The target was a thioredoxin domain-containing protein from Hymenobacter, possibly a single domain of it.

Target sequence: MRILDTHDEVLRRLTHERQKVFAKFTSDNCPTCEQLTKPFIRLSDDPAFENILFVRLNSEENPVAKQMMQEKVAPFFVSYCQGQLLECDTLFTEEEVKNMILRLRHYMPKAS

Starting nanobody, numbered sequentially: EVQLVESGGGLVQAGGSLRLSCVASGIDIEFSLMAWYRQPPGNERDWVATIIGKKISYADSVKGRFTVSRDNAKNTLYLQMNSLEPEDTATYYCWDFFRDIWGQGTLVTVSS

Co-folded model of the target and the binder:
Amino acid sequence: MRILDTHDEVLRRLTHERQKVFAKFTSDNCPTCEQLTKPFIRLSDDPAFENILFVRLNSEENPVAKQMMQEKVAPFFVSYCQGQLLECDTLFTEEEVKNMILRLRHYMPKAS
Amino acid sequence: EVQLVESGGGLVQAGGSLRLSCVASGIDIEFSLMAWYRQPPGNERDWVATIIGKKISYADSVKGRFTVSRDNAKNTLYLQMNSLEPEDTATYYCWDFFRDIWGQGTLVTVSS
Repeated sequence: MRILDTHDEVLRRLTHERQKVFAKFTSDNCPTCEQLTKPFIRLSDDPAFENILFVRLNSEENPVAKQMMQEKVAPFFVSYCQGQLLECDTLFTEEEVKNMILRLRHYMPKAS
Repeated sequence: EVQLVESGGGLVQAGGSLRLSCVASGIDIEFSLMAWYRQPPGNERDWVATIIGKKISYADSVKGRFTVSRDNAKNTLYLQMNSLEPEDTATYYCWDFFRDIWGQGTLVTVSS
């Protein structure tokens, strides 16, 4: 399993250390979060995404993740590249998750 | 260097309104996770609101009374505070999660 279960503070550090980060904010009482658990793991193990760091934060233990998961209808995802947010959204299906990951993989960071 | 500078605090009577500003330099707030926190006298900092991308989340205690907005051209984050109560008395801070940078704070005092 290539997913790092982590905390808000470690996520902050990782976004500065790694070029591409894809984060899932999840909650225990969130059926769609559970439905996406196995797809998220499978996507994290896909060789096509080997240059992306996959992280997961539980909202019950992480204040910032909790802020993003107030409604607990589905997990909230964030993609990050070279110190900048690319996109974020609450996603409901494996296809939506894969497409956000694909957009992160195809993003061409600028030299700076 | 990244800097956040809050302004707009002051003394206001209960039921009144204030608009706080947080001017950012060295980062582009459109591509970051930004938040407002407040620290009441003698207490810990409390979360007020968070904005990332199109998602805005509010603490229950301020929902319906406070509104966050962002002016990307001015690189400025706003907190519109309406229907102020004495319990809203605090120093208000803006915060950039990914860089862990706080502003100096602006004091809001709500008198009865």

All structures and binding changes here were computed from predicted interfaces, not measured.

The first mutant changed F to L at position 31 and S to G at position 32, in CDR1. F31 had rested against the target's Q84 and hydrogen-bonded to L85, backbone to backbone, while S32 grazed L85. The modelled interface deteriorated sharply, leaving no reliable binding pose. Losing the ring or adding a flexible glycine may have unsettled the backbone pairing.

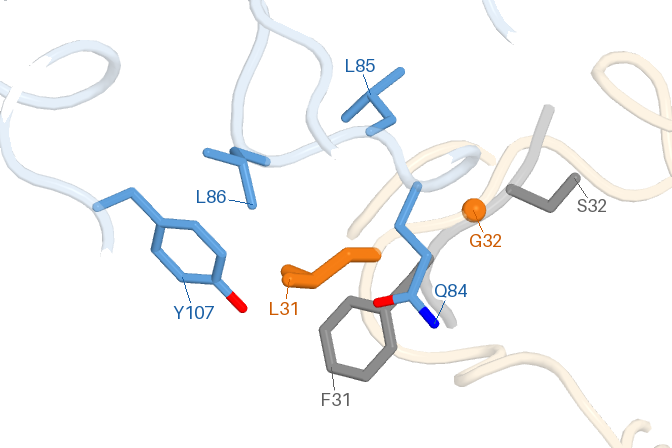
F to L at position 31 and S to G at position 32 near target Q84 and L85, with old side chains gray, new ones orange and target residues blue. These views use one predicted model apiece and draw its polar contacts as dashes; a bond that most other predictions lack is treated as absent in the text.

In CDR2 came T to N at position 50 and Y to A at position 58. T50 had hydrogen-bonded to the target's Q67 and touched M68; Y58's backbone bonded to Q70. The pair ranked far lower and could not be placed with confidence. Alanine retains the backbone groups, so asparagine may have fitted poorly, though neither substitution was tested alone.

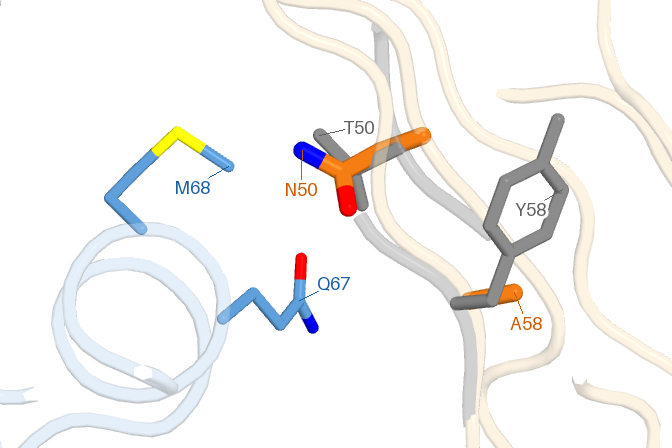
T to N at position 50 and Y to A at position 58, overlaid on the earlier pose by target Q67 and M68.

A single CDR3 substitution followed, F to S at position 97. F97 had lain against the target's D8, R12 and V64, its backbone bonded to R12. Serine was predicted to be severely damaging. No dependable pose emerged, probably because a small polar group could not cover that surface.

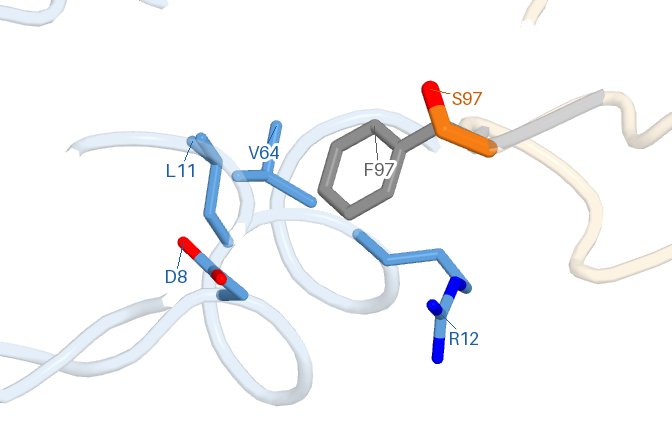
F to S at position 97, overlaid on the earlier pose beside target D8, L11, R12 and V64.

F to L at position 97 replaced the same ring, between target D8, R12 and V64, with an aliphatic group. It underperformed badly in silico, again without a trustworthy pose. Hydrophobicity alone seemed insufficient, suggesting that phenylalanine's size and flat face mattered.

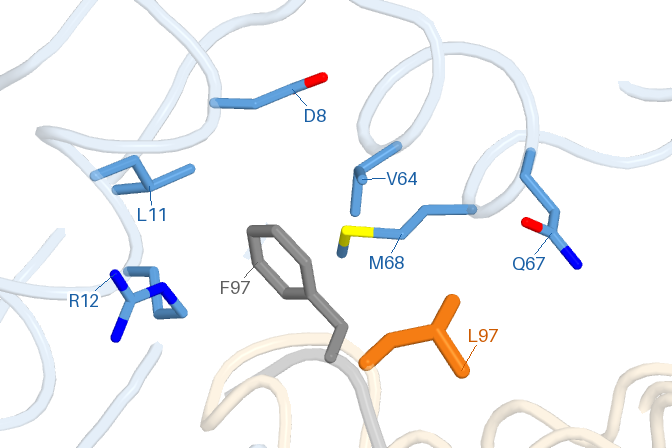
F to L at position 97 near target D8, L11, R12 and V64.

The next mutant combined K to R at position 55 with Y to S at position 58. K55 had touched the target's M68 and F76, and Y58 held Q70 through its backbone. The modelled interface improved, and this became the working design. R55 stayed against target F76 and hydrogen-bonded to T90 and the M68 backbone, while S58 kept the Q70 bond. Arginine's extra hydrogen-bond donors plausibly helped, although serine may have contributed.

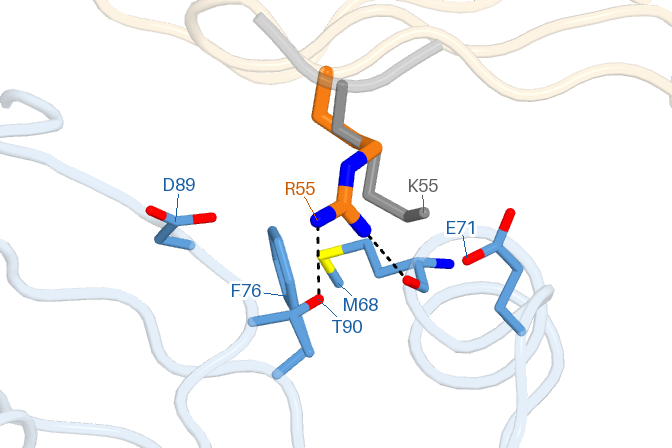
K to R at position 55 among target M68, F76, D89 and T90.

Three substitutions came together: G to E at position 53, R to D at position 55 and F to W at position 98. G53 had brushed the target's L85 and C88, and R55 engaged M68, F76 and T90. F98 lay on target T15 and Y80, its backbone bonded to H16. The mutant was far inferior by the score and had no credible pose. Crowding at 53 or 98, or the loss of arginine's reach and charge, could each have been responsible.

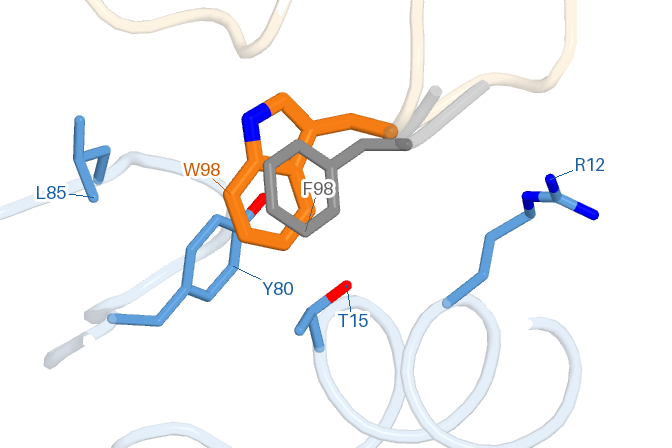
F to W at position 98, overlaid on the earlier pose near target R12, T15, Y80 and L85.

G to D at position 53 was tried alone, where the glycine skimmed target L85 and C88. It ranked much lower, with its placement unresolved. There may have been no room for a side chain, particularly a charged one beside nonpolar residues.

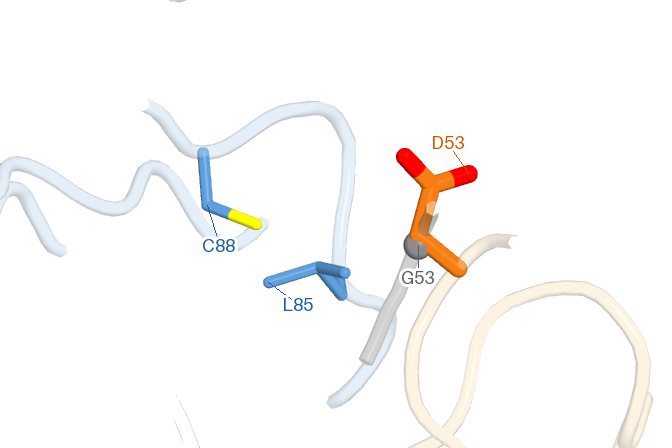
G to D at position 53 beside target L85 and C88.

In CDR3, R to N at position 99 accompanied D to W at position 100. R99 had only lightly touched the target's H16 and G83, whereas D100 formed a salt bridge with R12. The prediction was strongly damaging, with no settled pose. Removing the charge partner of target R12 was a likely cause, though not an isolated one.

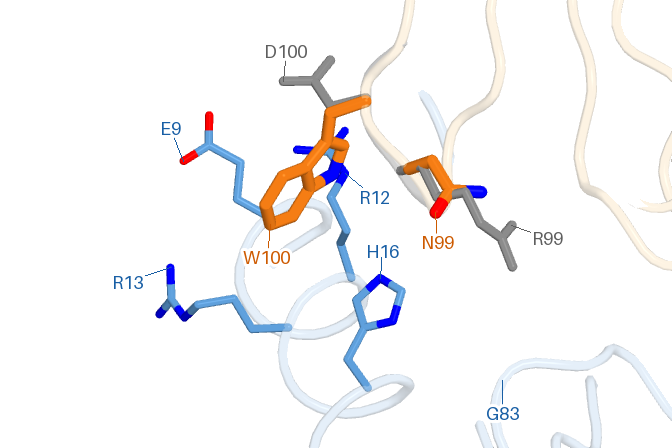
R to N at position 99 and D to W at position 100, overlaid on the earlier pose near target R12, H16 and G83.

Another mutant paired D to T at position 28 with S to T at position 57. D28 had made no lasting target contact; S57 bonded to the target's Q67 backbone and touched Q70. It outperformed the working design in silico and replaced it. T57 kept both contacts and added packing against Q67, and the binder's I52 regained contact with target F76. Threonine's methyl group may have tightened the fit, though an indirect effect from T28, still out of contact, remained possible.

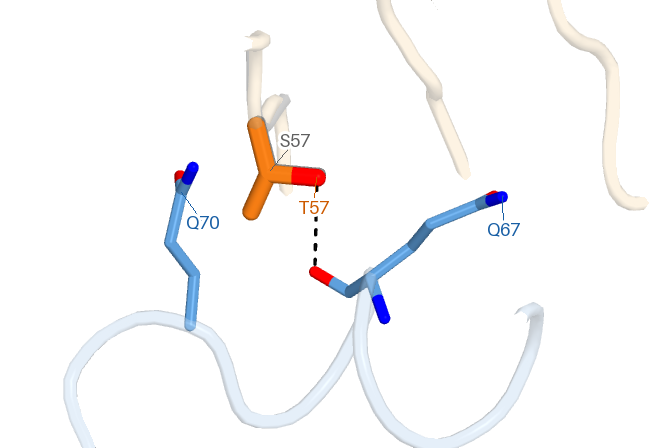
S to T at position 57 beside target Q67 and Q70.

S to T at position 32 altered a residue that only grazed the target's L85. The substitution was predicted to be advantageous and was carried forward. T32 touched L85 just as lightly, so the contacts did not explain the gain; a branched side chain may have steadied CDR1.

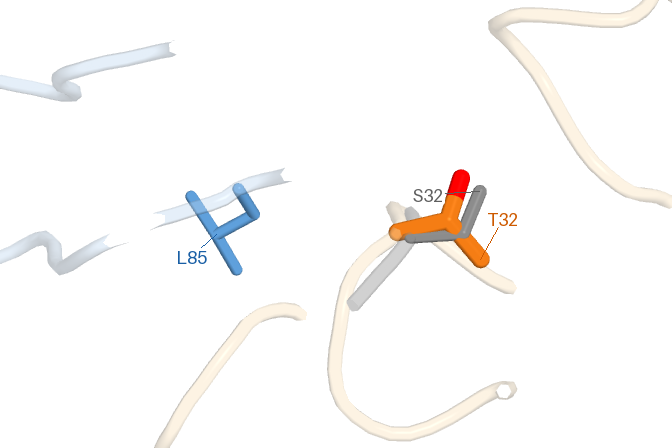
S to T at position 32 next to target L85.

CDR1 then received I to V at position 29, F to H at position 31 and L to W at position 33. I29 had no persistent target contact, F31 lay on target Q84 and paired with the L85 backbone, and L33 touched M68. The mutant was superior by the score and became the working design. W33 spread across the target's F25, V64, A65 and M68, while H31 gave up Q84 but added a hydrogen bond to the L85 backbone. V29 stayed clear. Fuller hydrophobic coverage and the new bond probably outweighed the hydrogen bonds that binder W47 and T50 lost to target Q67, and R55 to M68.

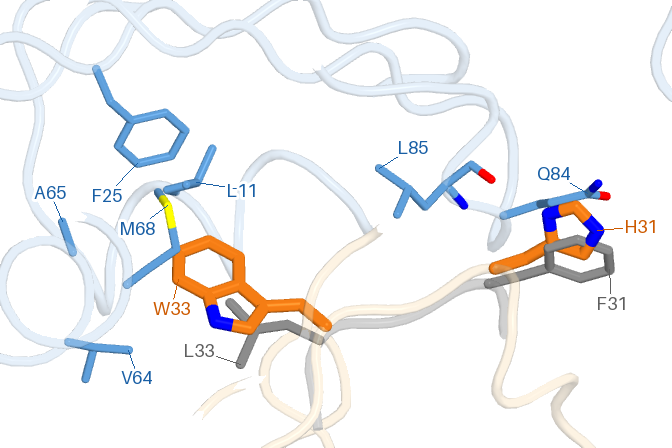
L to W at position 33 and F to H at position 31 with target F25, V64, A65, M68, Q84 and L85.

I to L at position 52 was combined with F to L at position 98. I52 had nestled among the target's M68, F76, L85 and C88; F98 covered T15 and Y80. The modelled interface deteriorated greatly. Both leucines kept those partners, and L52 even reached V78, but binder W33 lost target A65, and R55 lost K72 and a bond to the V73 backbone. The altered shapes may have shifted the binder, although the contacts explained so large a drop poorly.

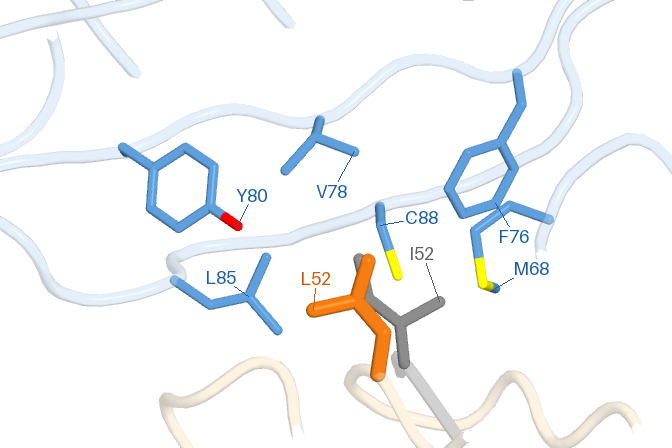
I to L at position 52 among target M68, F76, V78, L85 and C88.

G to S at position 53 put a small, uncharged side chain where glycine brushed target L85 and C88. This ranked far lower. S53 made the same faint contacts, but binder W33 slipped off target A65, and R55 left M68 and K72 while touching V73. Together with the aspartate result, this suggested a need for glycine's small size or backbone freedom.

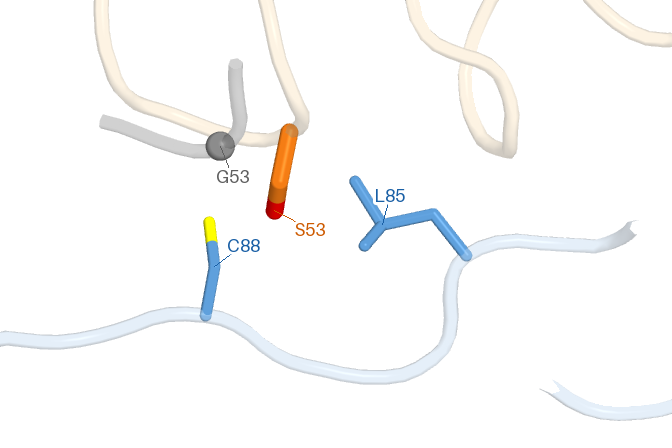
G to S at position 53 beside target L85 and C88.

Two reversions followed, W to L at position 33 and T to S at position 57. W33 had covered the target's F25, V64, A65 and M68, and T57 bonded to the Q67 backbone and touched Q70 and K72. The mutant underperformed in silico. L33 reached only M68, and S57 lost K72. Hydrogen bonds from binder W47, T50 and R55 returned, but apparently did not make up for the reduced packing.

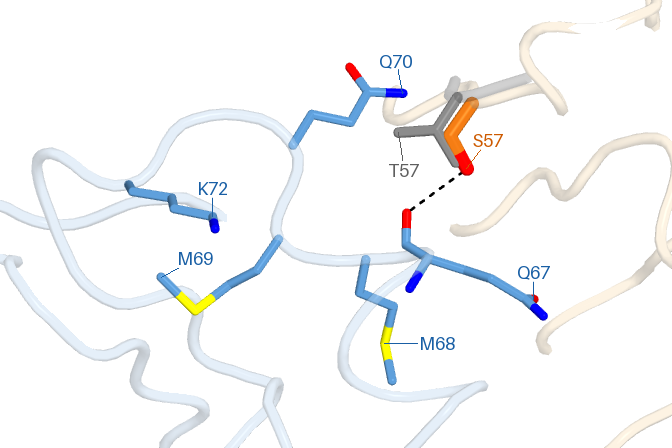
T to S at position 57 near target Q67, Q70 and K72.

T to L at position 57 came with S to H at position 58. T57's partners had been target Q67, Q70 and K72, while S58 just reached Q70. The pair was predicted to be highly damaging. L57 touched only target V73, H58 had no stable contact, and binder W33 and I52 lost packing, although R55 gained a salt bridge to target D89. Leucine lacks the hydroxyl that bonded to the Q67 backbone, which may have let CDR2 slide.

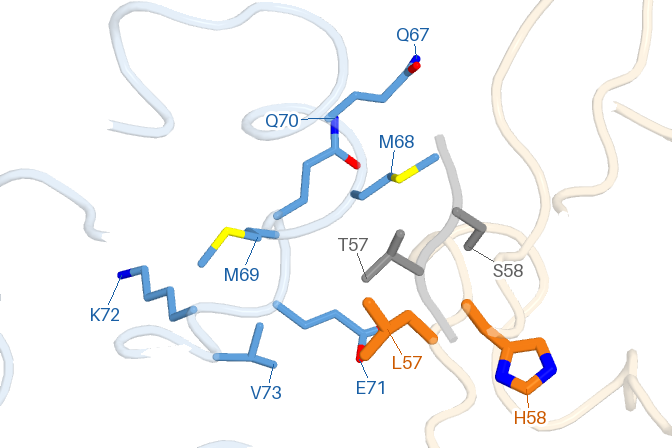
T to L at position 57 and S to H at position 58 near target Q67, Q70, K72 and V73.

I to V at position 52 was paired with R to D at position 99. I52 had contacted the target's M68, F76, L85 and C88, and R99 bonded to the G83 backbone. The mutant ranked far lower and yielded no convincing pose. Valine may have underfilled the hydrophobic patch, or aspartate may have been unable to replace arginine as a hydrogen-bond donor.

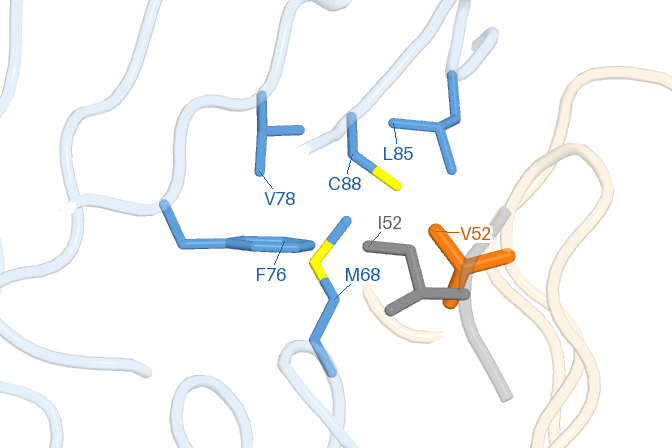
I to V at position 52 among target M68, F76, V78, L85 and C88.

The best design carried T28, V29, H31, T32, W33, R55, T57 and S58. It ranked far higher than the starting nanobody, with a confidently predicted interface.

Final sequence: EVQLVESGGGLVQAGGSLRLSCVASGITVEHTWMAWYRQPPGNERDWVATIIGKRITSADSVKGRFTVSRDNAKNTLYLQMNSLEPEDTATYYCWDFFRDIWGQGTLVTVSS

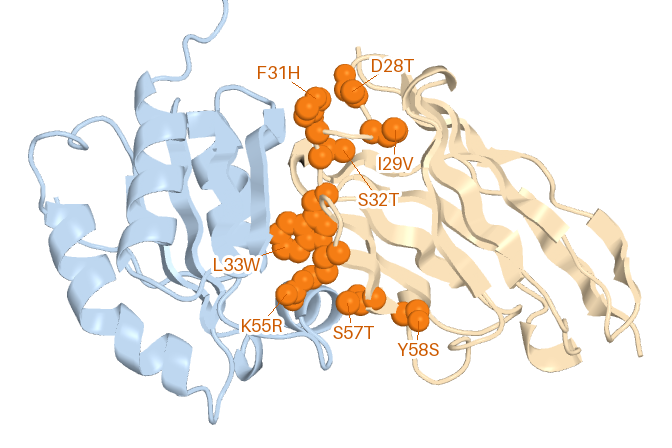
The whole final complex, with the target pale blue, the binder pale orange and side chains that differ from the start as orange spheres.

Overall, the predictions favored closely fitted hydrophobic side chains bordered by polar anchors. The clearest single-position preferences in the binder were phenylalanine at 97, against target D8, L11, R12 and V64, glycine at 53, and threonine over serine at 32. Combined substitutions also pointed to a large aromatic at 33 over target F25, V64, A65 and M68, isoleucine at 52 among M68, F76, L85 and C88, and phenylalanine at 98 on T15 and Y80.

Around that core, the favored binder had H31 bonded to the target's L85 backbone, R55 reaching V73 and T90, a small hydroxyl side chain at 57 for the Q67 backbone, R99 by G83, and an acid at 100 facing R12. The predictions argued against shrinking 97, adding a side chain at 53, or trading close packing for extra polar contacts.